Nanobody designs against a ubiquitin-like domain-containing protein

The target is a ubiquitin-like domain-containing protein from Eubacteriales.

Target sequence: MILVEVQVPVLNRRYDFELDEESLVADLTELVAELIREKEELTGKTEKHCFYVLEQERILREDETLEQQGVRNGNILYLI

Starting nanobody, numbered sequentially: EVQLVESGGGLVQAGGSLRLSCVASGITSGLKYMAWYRQPPGNERDWVATIDPLLITYADSVKGRFTVSRDNAKNTLYLQMNSLEPEDTATYYCWDHDRNIWGQGTLVTVSS

A model of the two together, with the target as the first chain:
């Protein structure tokens, strides 16, 4: 597990997550988005999301892991 | 039939530590998406922490002080509570998200 900060710009909120860096980004994005949606009592479950890594200034590829893409403890991920 | 049983609650002084356990029975596929909640006396039930095979996340009020963990061999969920404050006084519940099952709760009282 690595500790990251997930920022959600449209909600103007941030969350701390420990994420399994060996899991695919596609799976992590889906689960994080669903968890945040449930906690904020939002609807509209059909939106697709991406992780943008602030320190790398890029959107993560969904078919690779966080580890494969060099995401580290303390990184900031924007859920867009 | 799946059942969740919390234990480990009790009376502890401020600054102290306590470890809660949640034992799951009747499970064949292991624990997945689980959470800890707490209900302070006279208040609503508040989310504390969530654990899943892919992630862990905490409420702001407990991060850095509480640690959730899992022992898959024992089908047991743990909540290690450090640096306890009187505001942590509550009945603590574990919750299985996918089955929508709650335990009966264990009372934690933190005295000043």
């Amino acid at each position: 597990m690595i500790l990251v900060e997930v920022q959600v710009p449209v909600l103007n909120r941030r969350y701390d997550f420990e994420l399994d860096e060996e899991s695919l980004v596609a799976d992590l994005t889906e689960l994080v988005a669903e968890l945040i949606r449930e906690k904020e009592e939002l609807t509209g479950k059909t939106e697709k999301h991406c992780f943008y890594v602030l320190e790398q200034e890029r959107i993560l590829r969904e078919d690779e892991t966080l580890e494969q893409q060099g995401v580290r403890n303390g990184n900031i991920l924007y859920l867009i | 039939e799946v059942q969740l049983v919390e234990s480990g609650g009790g009376l502890v002084q401020a600054g102290g530590s306590l470890r809660l356990s949640c034992v799951a029975s009747g499970i064949t596929s292991g624990l997945k998406y689980m959470a800890w909640y707490r209900q302070p006396p006279g208040n609503e039930r508040d989310w504390v922490a969530t654990i899943d095979p892919l992630l862990i996340t905490y409420a702001d009020s407990v991060k850095g002080r509480f640690t959730v963990s899992r022992d898959n061999a024992k089908n047991t969920l743990y909540l290690q509570m450090n640096s306890l404050e009187p505001e942590d006084t509550a009945t603590y519940y574990c919750w299985d998200h996918d089955r929508n099952i709650w335990g009966q709760g264990t009372l934690v009282t933190v005295s000043s």

All structures and effects on binding are computed estimates, untested by experiment.

The first design is Met34→Leu + Leu54→Arg + Asn100→Lys. Of the old residues, only Leu54 in CDR2 steadily contacts the target, lying against Asp27 and Leu31 with a backbone hydrogen bond to Asp20. Together the substitutions improve predicted affinity and become the baseline. Arg54 keeps the bond and the Leu31 contact. Added positive charge may suit this acidic target, but no single substitution can be credited.

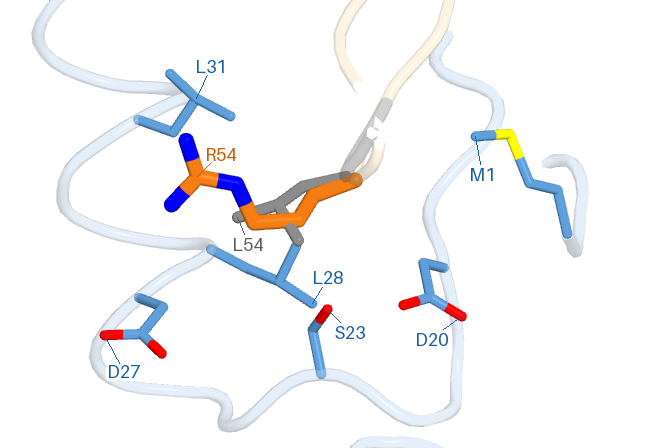
Leu54→Arg near target Asp20, Asp27 and Leu31, with the old side chain gray, the new one orange and target residues blue. Throughout, dashed lines are the polar contacts of just the one model drawn; the discussion ignores those that don't recur across predictions.

Thr57→Ile replaces a CDR2 residue that touches target Phe17 and Leu35 and hydrogen-bonds to the Asp16 backbone. The variant is predicted to bind better and is carried forward. Ile57 loses the bond but adds target Tyr15, suggesting that nonpolar packing is worth more here.

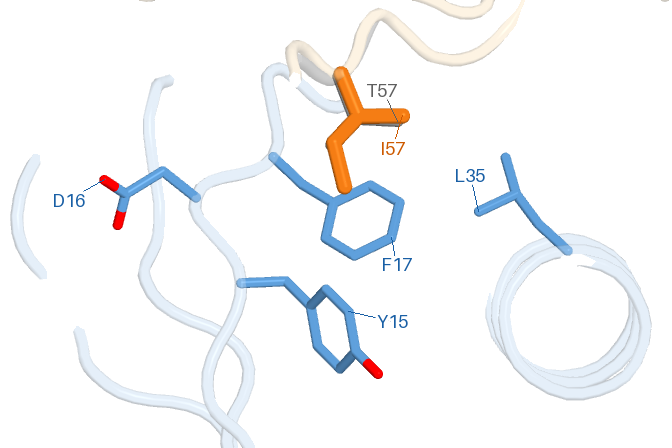
Thr57→Ile beside target Tyr15, Asp16, Phe17 and Leu35.

Arg54→Trp + Ile56→Arg + His97→Arg spans CDR2 and CDR3. On the target, Arg54 contacts Asp20, Ser23 and Leu31, Ile56 contacts Met1 and Glu18, and His97 hydrogen-bonds to Glu34. The substitutions sharply reduce predicted affinity and are dropped. The variant cannot be placed reliably on the target, so contacts offer no explanation.

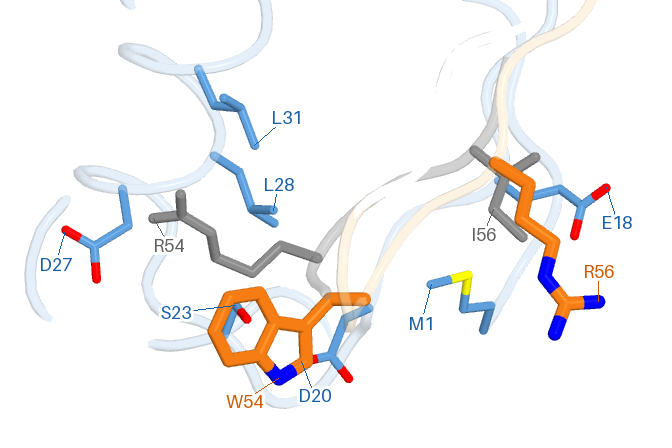
Arg54→Trp + Ile56→Arg laid onto the baseline pose, near target Met1, Glu18 and Asp20.

Trp95→Lys changes a CDR3 residue with no lasting target contact. The computed outcome is an improvement, and this becomes the baseline. Lys95 forms a salt bridge with Glu38 on the target's helix, the likely source of the gain.

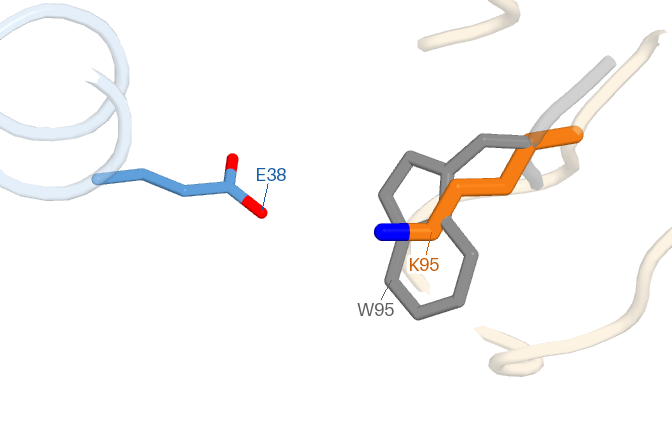
Trp95→Lys beside target Glu38.

In Thr50→Ser + Arg54→Phe + Ile56→Val, the old CDR2 residues touch target Leu35, Asp20 and Leu31, and Met1 and Glu18, respectively. Introduced together, they severely compromise expected affinity, and the baseline stays. No dependable pose emerges, leaving the cause unclear.

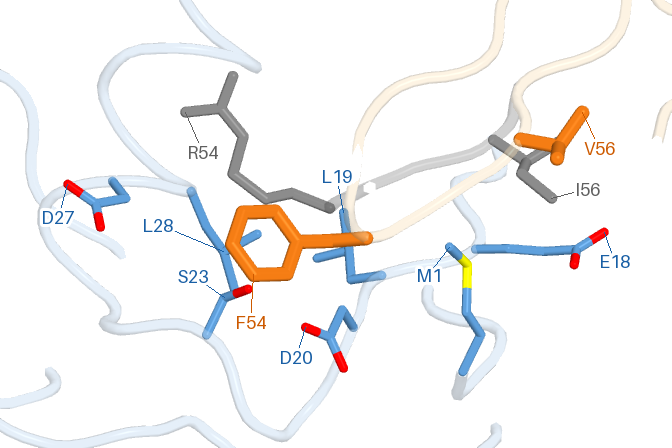
Arg54→Phe + Ile56→Val laid onto the baseline pose, near target Met1, Glu18 and Asp20.

Tyr33→Arg + Arg54→Lys + His97→Phe extends to CDR1. Tyr33 and His97 hydrogen-bond to target Glu38, Tyr33 and Arg54 touch target Leu31, and Arg54 bonds to target Asp20. The variant is predicted to bind far worse and is set aside. Arg33 forms salt bridges with target Glu34 and Glu38, and Lys54 with Asp27, but Phe97 only grazes Glu38 and binder Lys95 loses its bridge. The new ion pairs apparently do not repay what is lost.

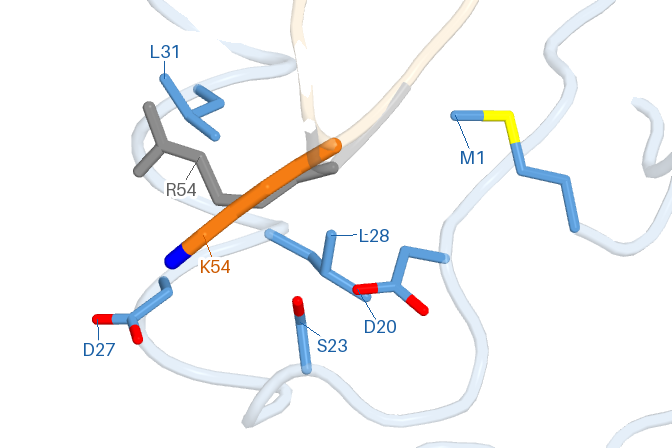
Arg54→Lys near target Asp20, Asp27 and Leu31.

Tyr33→Gly removes the side chain that meets target Leu31 and Glu38. It reduces modeled affinity and is not kept. Gly33 makes no stable contact, so the missing packing and hydrogen bond probably account for the loss.

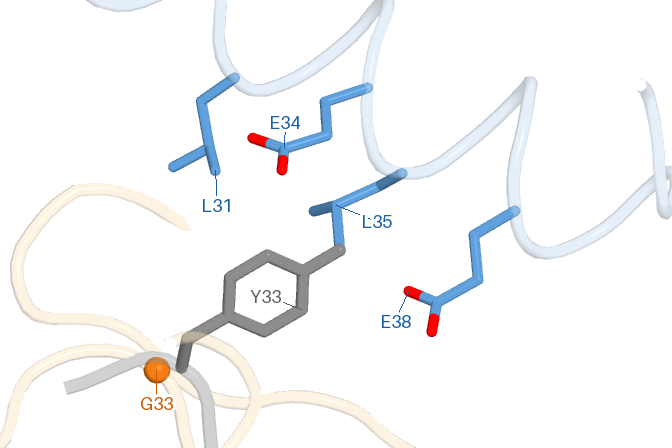
Tyr33→Gly facing target Leu31, Glu34, Leu35 and Glu38.

Tyr33→Lys puts a positive charge in place of the same ring beside target Leu31 and Glu38. The predicted outcome is a large loss, and Tyr33 stays. Lys33 only brushes target Leu35 and Glu38, while binder Thr50 and Asp52 lose their packing and the Lys95 bridge again disappears. A cation at 33 may interfere with Lys95, which would help explain why it costs more than glycine.

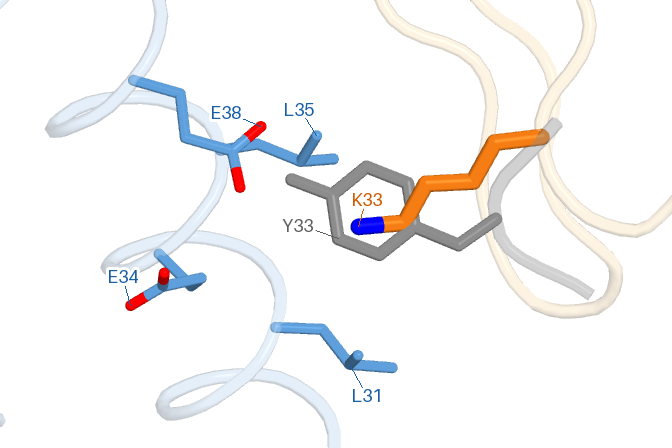
Tyr33→Lys facing target Leu31, Glu34, Leu35 and Glu38.

Leu55→Ile + Ile56→Val + Ile57→Tyr alters the middle of CDR2. Leu55 sits among target Phe17, Leu19, Leu31 and Leu35, Ile56 against Met1 and Glu18, and Ile57 against Tyr15 and Phe17. The combination gives a much lower computed affinity and is dropped. Tyr57 reaches more of the target, but Ile55 trades Leu35 for Val32 and binder Tyr33 loses its bond to Glu38. The loop may fit less well despite its wider reach.

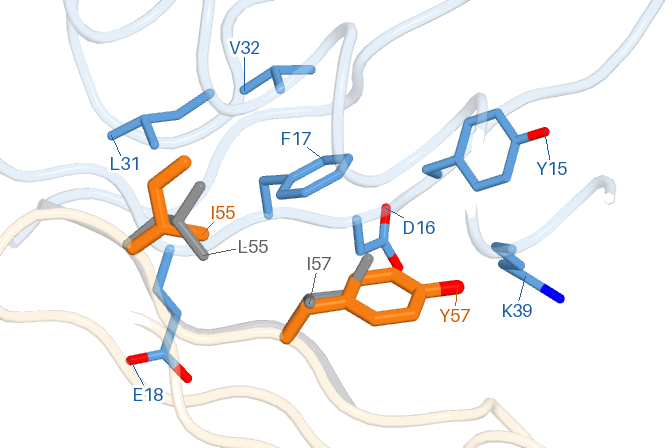
Leu55→Ile + Ile57→Tyr near target Tyr15, Phe17, Leu31 and Val32.

Tyr33→Met + Leu55→Val + Ile57→Phe changes the residues facing target Leu31 and Glu38, the Phe17 and leucine cluster, and Tyr15 and Phe17, respectively. This variant is expected to bind better and becomes the baseline. Met33 rests on target Leu35, Val55 keeps the leucine's partners, and Phe57 adds target Leu35 and Lys39. Better nonpolar packing plausibly outweighs the loss of the Tyr33 hydrogen bond and Lys95 bridge, though the substitutions' shares are unknown.

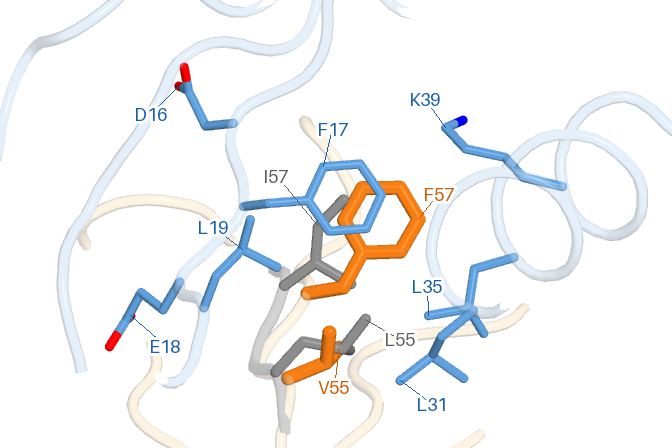
Leu55→Val + Ile57→Phe near target Phe17, Leu19, Leu35 and Lys39.

Ile56→Trp enlarges a residue that touches target Met1 and pairs with the Glu18 backbone. It greatly reduces predicted affinity and is not kept. Trp56 retains those contacts, while binder Trp47 loses target Lys39. The bulky ring may shift the binder, but the contacts hardly explain so large a loss.

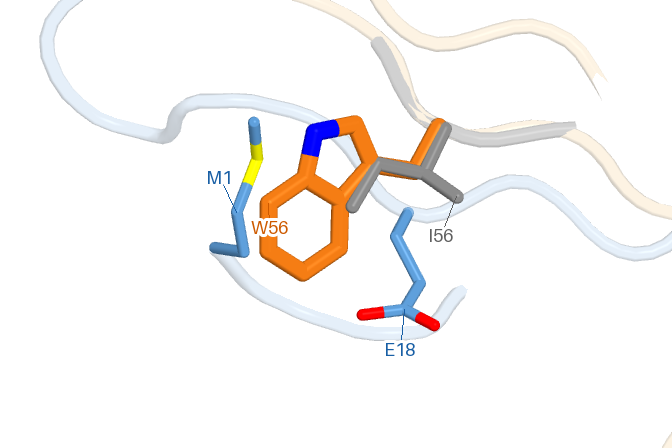
Ile56→Trp beside target Met1 and Glu18.

Arg54→Tyr replaces the residue that bonds to target Asp20 and leans on Leu31. The modeled outcome is a large loss, so Arg54 stays. Tyr54 keeps the backbone bond but lies against Asp20 instead of Leu31. Losing both that packing and a positive charge near acidic residues may be responsible, consistent with the earlier Trp54 and Phe54 designs.

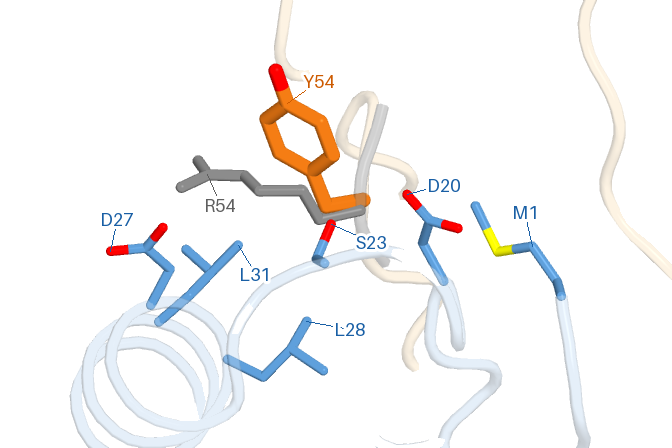
Arg54→Tyr near target Asp20, Asp27 and Leu31.

In Thr50→Pro + Asp52→Glu + Phe57→Met, Thr50 starts out grazing target Leu35 and Asp52 grazing Met1 and Leu31, while Phe57 covers Tyr15, Phe17, Leu35 and Lys39. Predicted affinity is badly compromised, and the baseline stands. Pro50 loses contact, Glu52 touches target Leu31, and Met57 adds target Ile36. These contacts do not explain the result, although proline could distort the binder's strand.

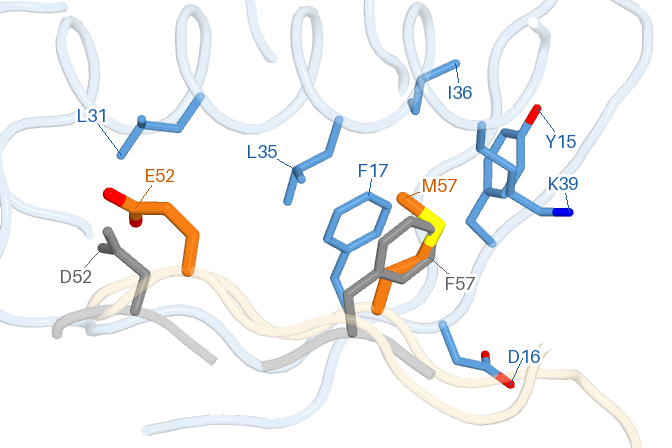
Asp52→Glu + Phe57→Met near target Phe17, Leu31, Leu35 and Ile36.

Val55→Leu + Ile56→Lys + Phe57→Met alters the stretch lying against target Met1, the strand from Tyr15 to Leu19, and helix residues Leu31, Leu35 and Lys39. The variant is predicted to bind worse and is dropped. Positions 55 and 56 keep their partners, but Met57 loses target Leu35, which may contribute.

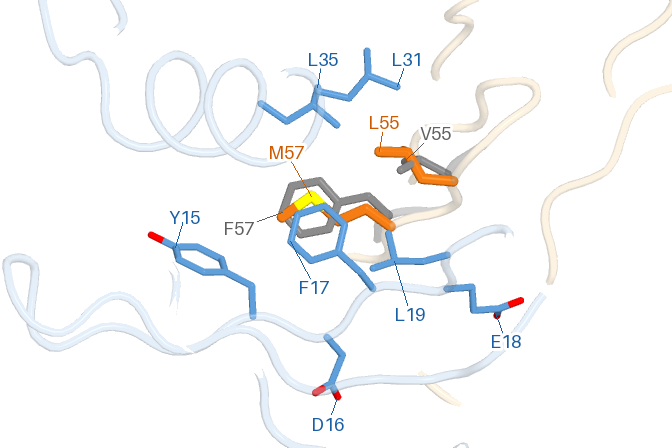
Val55→Leu + Phe57→Met near target Tyr15, Phe17, Leu19 and Leu35.

Val55→Phe changes the residue nestled among target Phe17, Leu19, Leu31 and Leu35. It sharply reduces computed affinity, and Val55 stays. Phe55 touches only Leu31 and Leu35, and binder Met33 loses Leu35. The ring is probably too large for the groove between strand and helix.

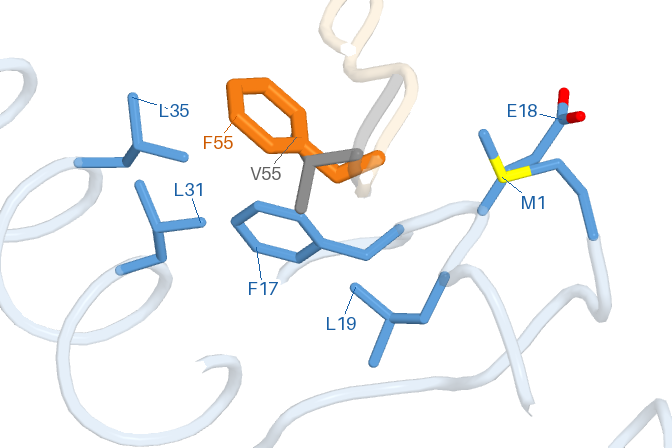
Val55→Phe near target Phe17, Leu19, Leu31 and Leu35.

Pro53→Ser changes a CDR2 residue that only skims target Met1 and Asp20. Predicted binding is about the same, and the baseline keeps proline. Ser53 makes equally faint contact, suggesting that this side chain contributes little.

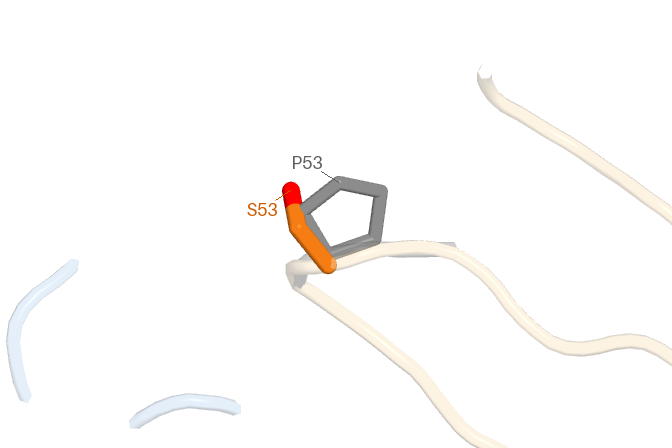
Pro53→Ser, with no target residue close enough to draw.

The best design overall carries Tyr33→Met + Met34→Leu + Leu54→Arg + Leu55→Val + Thr57→Phe + Trp95→Lys + Asn100→Lys. Its interface is modeled with confidence, and it is predicted to bind far better than the starting nanobody.

Final sequence: EVQLVESGGGLVQAGGSLRLSCVASGITSGLKMLAWYRQPPGNERDWVATIDPRVIFYADSVKGRFTVSRDNAKNTLYLQMNSLEPEDTATYYCKDHDRKIWGQGTLVTVSS

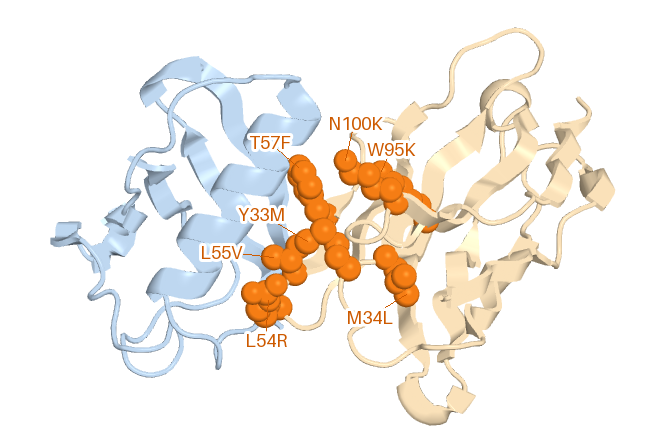
The final complex, with the target pale blue, the binder pale orange and side chains that differ from the start as orange spheres.

The predictions favor an interface carried by CDR2, with the backbones of binder positions 54 and 56 bonded to target Asp20 and Glu18, and nonpolar side chains between the target's strand and helix. Position 55 suits a modest aliphatic residue such as Val or Leu, 56 suits Ile, and 57 suits a hydrophobic residue such as Ile or Phe. Arg54, Val55 and Phe57 belong to the favored design, though each arrives alongside other substitutions.

Around this core, the predictions favor Met or Tyr at binder position 33, against the target's helix. Binder Trp47, Lys63 and His97 meet target Lys39, Asp16 and Glu38, respectively. Lys95 is favored when introduced, although its salt bridge is absent from the final model. The predictions argue against aromatic rings at 54, Phe at 55, Trp at 56, and Gly or a positive charge at 33. Although the target surface is acidic, extra salt bridges do not reliably improve predicted binding.